User: The target is the RNA 2-O ribose methyltransferase substrate binding domain-containing protein from Dictyobacter.

Target sequence: MEKQHHTQTEQHQRFSGFSDTIITHRTNPKIKQIRALLKSSERERTGLALVEGLRLVTEALRSPQRVRHLLVAPELLRSLHGQALLQEQRQKRLPCLYVSSEVFQSFSRKDNPQGIIVETHQRPDRRLHLKAEQPIVSGCGHK

Starting minibinder: SSELALYNSAVGIVAKLLKEKDKKERRRIYERELAKFIERFKNSPAFKKVLKELEESYREIEAQ

Predicted structure:
Amino acid sequence: MEKQHHTQTEQHQRFSGFSDTIITHRTNPKIKQIRALLKSSERERTGLALVEGLRLVTEALRSPQRVRHLLVAPELLRSLHGQALLQEQRQKRLPCLYVSSEVFQSFSRKDNPQGIIVETHQRPDRRLHLKAEQPIVSGCGHK
Amino acid sequence: SSELALYNSAVGIVAKLLKEKDKKERRRIYERELAKFIERFKNSPAFKKVLKELEESYREIEAQ
Repeated sequence: MEKQHHTQTEQHQRFSGFSDTIITHRTNPKIKQIRALLKSSERERTGLALVEGLRLVTEALRSPQRVRHLLVAPELLRSLHGQALLQEQRQKRLPCLYVSSEVFQSFSRKDNPQGIIVETHQRPDRRLHLKAEQPIVSGCGHK
Repeated sequence: SSELALYNSAVGIVAKLLKEKDKKERRRIYERELAKFIERFKNSPAFKKVLKELEESYREIEAQ
């Protein structure tokens, strides 16, 4: 039958990281920028934040227009839940950076990180602030 | 391969669960999708392993 391009699109669903380069250096400029967001002054300066925790990442992905990057450590992303979140990223065509477990741990706030973090724009929407009590940055200092 | 289909189906079920915020509706989705999953894959060599992972994922989602 025909050699159609439909098959190529379907083959990308199986595994994260097929064609992706894993960042292994803590000195990578993008990684430095991400790690700086652990400081509140840098979050305020850039308007960016890190969201960590499968529940909080799930909520953050409901506002994909605010997502700057998904940060994924394939070595740590072992659960079906984590893989389902990565599948959603691919379906929504959200930017993703793949990192080694060592690099991921350099900007994670968790002792047992689950391998996925969202770098997101903070939302300045005053109308909805009352309803969004916890989910945007509550992983910061709470988890 | 059929093992790939097994894994991808389980990931897809979890993805559906994550999209639903209502606990009762999430349980209905889980029960319906689990029944189809078992019927389709119960004879797959990796079935028991992936089923356990799917059940653990559901419990984690419900504990949130």

Model: All structures and binding outcomes here are predicted rather than measured.

User: What happens with leucine in place of the binder's Tyr7 and arginine in place of Lys19?

Model: This variant is predicted to weaken binding, so the starting design remains the reference. Arg19 gains a salt bridge to the target's Glu88, but Leu7 loses the tyrosine's packing against target Leu80, which may matter more.

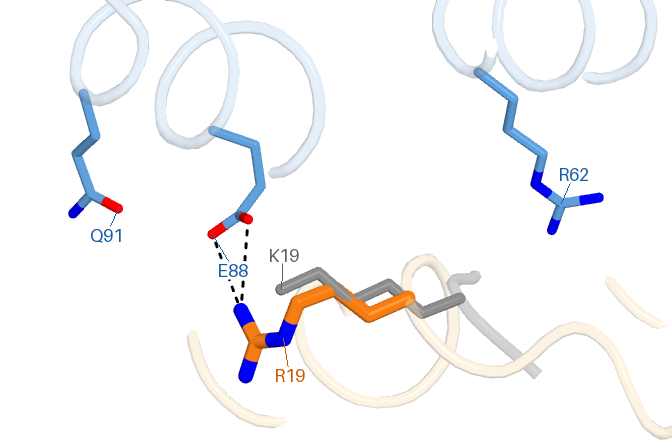
Arginine (orange) in place of Lys19 (gray), with target Arg62, Glu88 and Gln91 (blue). The close-ups each come from a single predicted structure, whose polar contacts are dashed; some don't hold up in repeat predictions, and the text doesn't count them.

User: What about valine in place of Leu4 and aspartate in place of the binder's Leu54?

Model: The calculation strongly disfavors them. Position 4 makes no steady contact either way. Asp54, in the binder's third helix, presses against target Leu80, plausibly a poor neighbor for a charge.

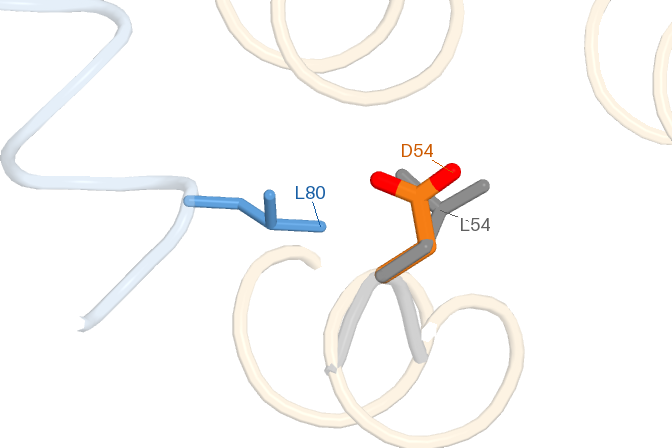
Aspartate in place of binder Leu54 near target Leu80, with the old binder superimposed on the new pose.

User: Leucine in place of Asn8, with isoleucine in place of Val14?

Model: A weaker binder is expected. Position 8 stays off the target, and Ile14 meets target Leu80 and Ala84 as valine does, so the contacts leave this unexplained.

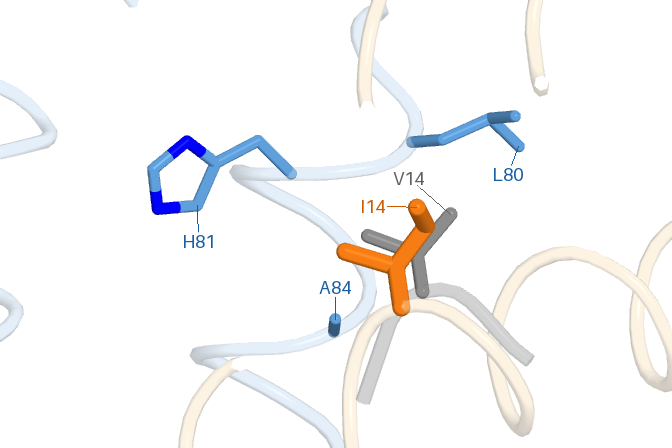
Isoleucine in place of Val14, with target Leu80, His81 and Ala84.

User: Serine in place of Val14 and phenylalanine in place of Glu53?

Model: Binding is predicted to weaken sharply, and no reliable pose emerges. Both original residues lie against target Leu80. Small, polar serine may leave that greasy surface uncovered, though Phe53 could also be responsible.

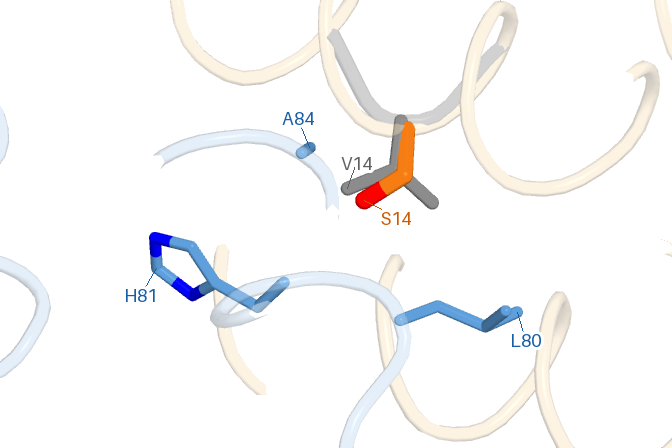
Serine in place of Val14 near target Leu80, His81 and Ala84, with the variant superimposed on the earlier pose.

User: Phenylalanine in place of Leu4, plus lysine in place of Glu53?

Model: The calculation disfavors this pair. Phe4 reaches target Arg14 and Lys53 still touches Leu80, but binder Val11 loses target Gln87. Reversing the charge near target Arg78 may also cost something.

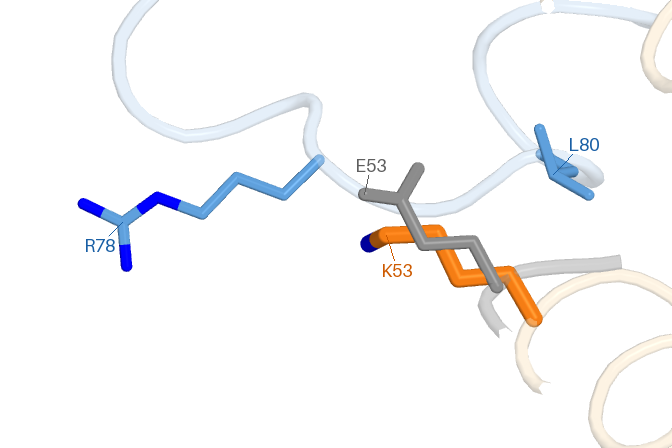
Lysine in place of Glu53, with target Arg78 and Leu80.

User: Tyrosine in place of Leu4 and leucine in place of Gln64?

Model: These are predicted to strengthen binding, and the variant becomes the reference. Tyr4 only grazes target Arg14, while the terminal Leu64 keeps glutamine's contact with target Arg55 and adds Thr58. Binder Leu18 gains target Ala84 but loses its backbone hydrogen bond to Arg62. The added nonpolar packing may help, though neither mutation is tested alone.

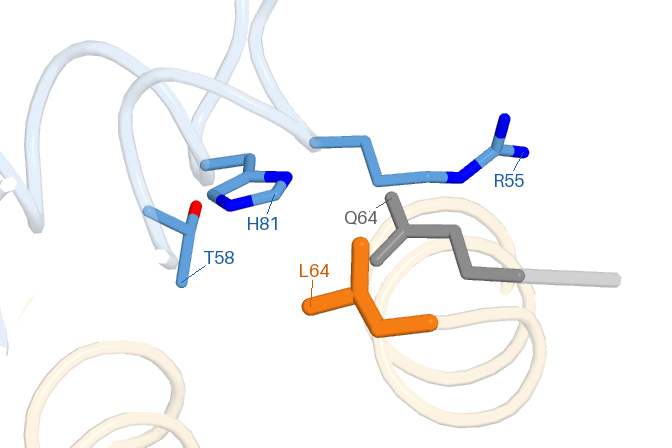
Leucine in place of Gln64, with target Arg55, Thr58 and His81.

User: Arginine in place of Tyr7 and serine in place of Ala46?

Model: This variant is expected to be a stronger binder and takes over as the reference. Tyrosine rests on target Arg14 and Leu80. Arginine keeps Leu80 and hydrogen-bonds to Gln83 and the Arg78 backbone, probably benefiting from a long stalk with a polar tip. Ser46, in a loop, has no steady target contact.

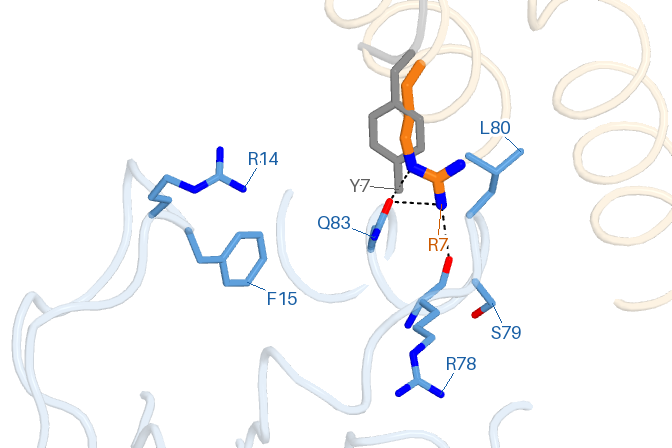
Arginine in place of Tyr7, with target Arg78, Leu80 and Gln83.

User: Tryptophan in place of Ala15 and methionine in place of Leu18?

Model: The pair is heavily disfavored by the calculation. Trp15 packs on target Gln87, Glu88 and Gln91, where alanine hardly reaches the surface. Met18 keeps His81 and Leu85 but loses Ala84. The rigid ring may be too bulky, or methionine a poorer fit.

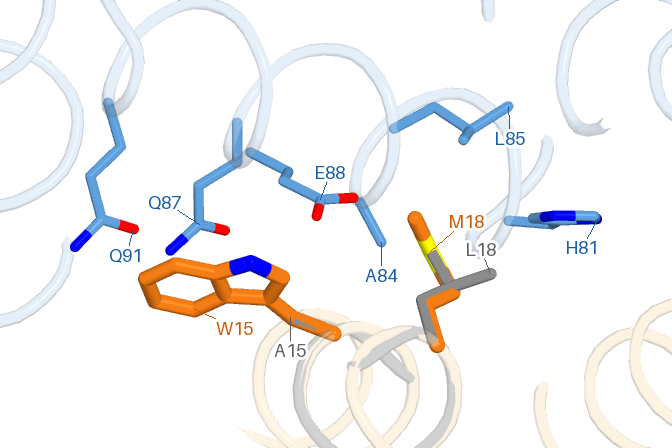
Tryptophan and methionine in place of Ala15 and Leu18 along target His81 to Gln91, with the old binder superimposed on the new pose.

User: Aspartate in place of Arg7 and asparagine in place of Ala10?

Model: A much weaker binder is expected, with no trustworthy pose. Aspartate cannot donate arginine's hydrogen bonds, and asparagine puts a polar group where alanine meets target Leu80. Either could be damaging.

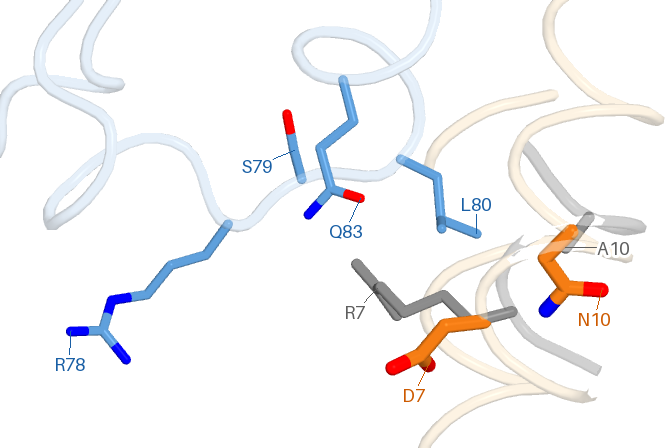
Aspartate and asparagine in place of Arg7 and Ala10, with target Arg78, Leu80 and Gln83.

User: Methionine in place of Ala15 and arginine in place of Lys21?

Model: The calculation favors this variant, making it the new reference. Flexible Met15 turns alanine's glancing contacts with target Ala84, Gln87 and Glu88 into real packing. Arg21, in a loop, leans on target Arg62 despite their like charges, whereas lysine has no steady contact in the previous reference. Either may contribute.

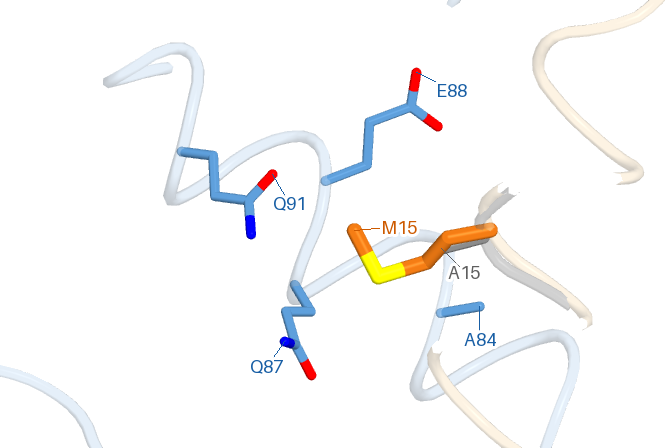
Methionine in place of Ala15, with target Ala84, Gln87 and Glu88.

User: Asparagine in place of Lys19 and glutamate in place of Leu64?

Model: Predicted binding weakens greatly. Position 19 skims target Glu88 either way. Glu64 loses target Thr58 and only brushes Arg55, suggesting that packing here is worth more than an opposite charge.

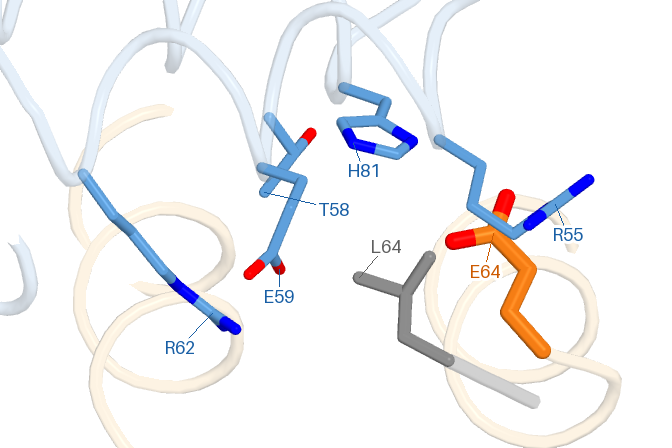
Glutamate in place of Leu64, with target Arg55, Thr58 and Arg62.

User: Phenylalanine in place of Val50 and tyrosine in place of Glu53?

Model: These are strongly disfavored by the calculation. Both rings pack on target Leu80, as binder Leu54 now does, but Arg7 loses Leu80 and its bond to the Arg78 backbone. The added bulk may displace it.

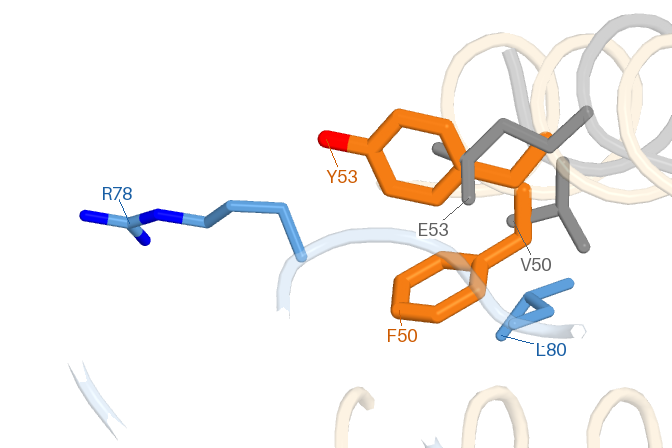
Phenylalanine and tyrosine in place of Val50 and Glu53, with target Arg78 and Leu80.

User: Asparagine in place of Met15 and tryptophan in place of Arg21?

Model: Expect a far weaker binder. Trp21 still contacts target Arg62, without the like charge. Asn15 trades methionine's broad packing for a hydrogen bond to the target's Ala84 backbone, possibly a poor exchange.

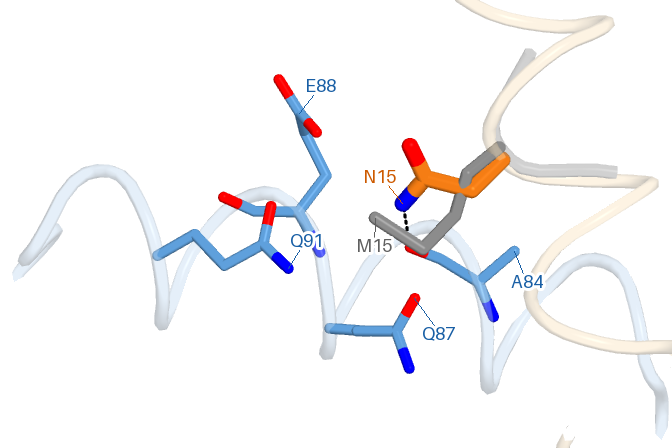
Asparagine in place of Met15, with target Ala84, Gln87 and Glu88.

User: Tyrosine in place of Val11 and leucine in place of Glu53?

Model: Together they are predicted to weaken binding substantially. Tyr11 gains target Leu80, Gln87 and a hydrogen bond to Gln83, but leaves Ala84. Leu53 stays on Leu80, while binder Arg7 and Ala10 come off it and Arg7 loses its Arg78 bond. Crowding is a plausible cause.

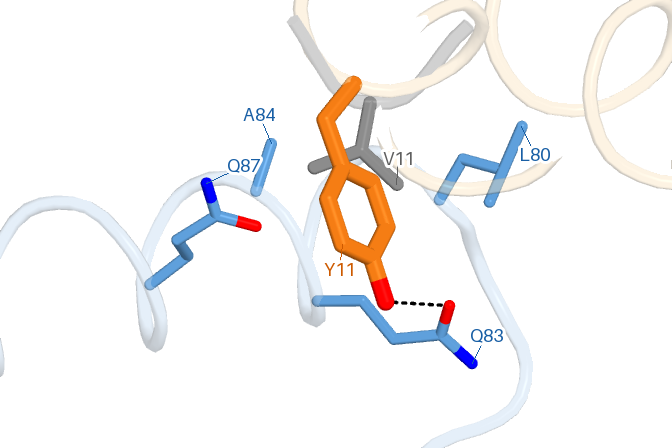
Tyrosine in place of Val11, with target Leu80, Gln83, Ala84 and Gln87.

User: Arginine in place of Val11 and glutamine in place of Glu53?

Model: The calculation disfavors this by a wide margin. Gln53 retains target Leu80, but Arg11 keeps only Gln83, and Arg7 loses its packing and hydrogen bonds. The neighboring arginines may repel, or Glu53's charge may help position Arg7.

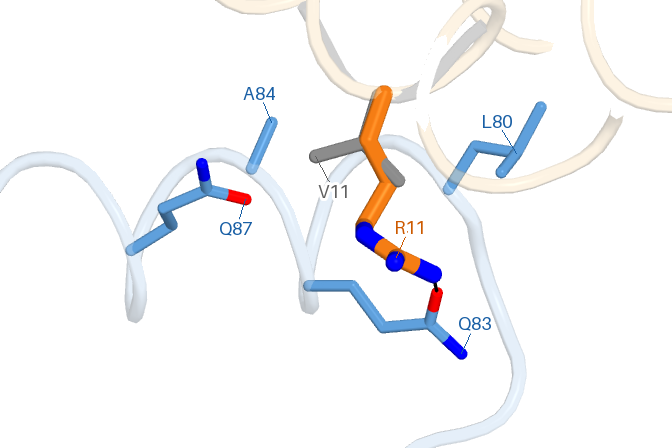
Arginine in place of Val11, with target Leu80, Gln83 and Ala84.

User: Phenylalanine in place of the binder's Leu54 and glutamine in place of Ile61?

Model: This variant is expected to bind much more weakly. Before and after, these positions only graze target Leu80 and His81, respectively. Yet binder Arg7 and Val14 both lose Leu80, hinting at a shift in how the helices sit.

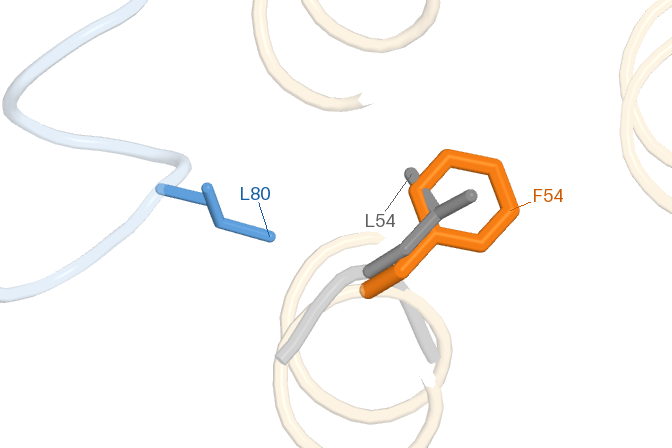
Phenylalanine in place of binder Leu54, with target Leu80.

User: Which design comes out best?

Model: The reference carrying Tyr4, Arg7, Met15, Arg21, Ser46 and Leu64. It has a confidently modelled interface and is predicted to bind far more strongly than the start.

Final sequence: SSEYALRNSAVGIVMKLLKERDKKERRRIYERELAKFIERFKNSPSFKKVLKELEESYREIEAL

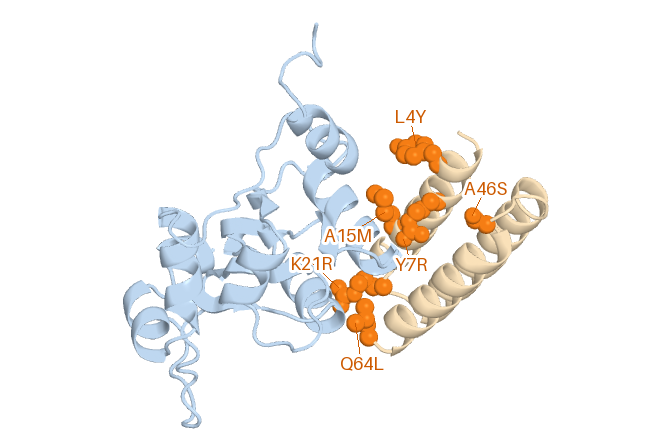
The final complex, with the target pale blue, the binder pale orange and the changed side chains as orange spheres.

User: What does this target want from a binder?

Model: The predictions favor nonpolar packing along the target helix from Leu80 to Glu88. The binder's first helix supplies compact Ala10, Val11 and Val14 around target Leu80 and Ala84, flexible Met15 across Ala84, Gln87 and Glu88, and Leu18 against His81 and Leu85. Binder Arg7 adds hydrogen bonds to target Gln83 and the Arg78 backbone.

At the edges, they favor binder Glu53 beside target Leu80 and Leu64 against Arg55 and Thr58. Binder Glu60 hydrogen-bonds to target His81, and Arg21 is tolerated against Arg62.

Because mutations come in pairs, individual roles remain inferences. Still, the predictions argue against replacing Glu53, adding bulk at binder positions 11, 50 or 54, putting short polar residues at 10, 14, 15, 54 or 64, and gaining new contacts at the expense of Arg7's.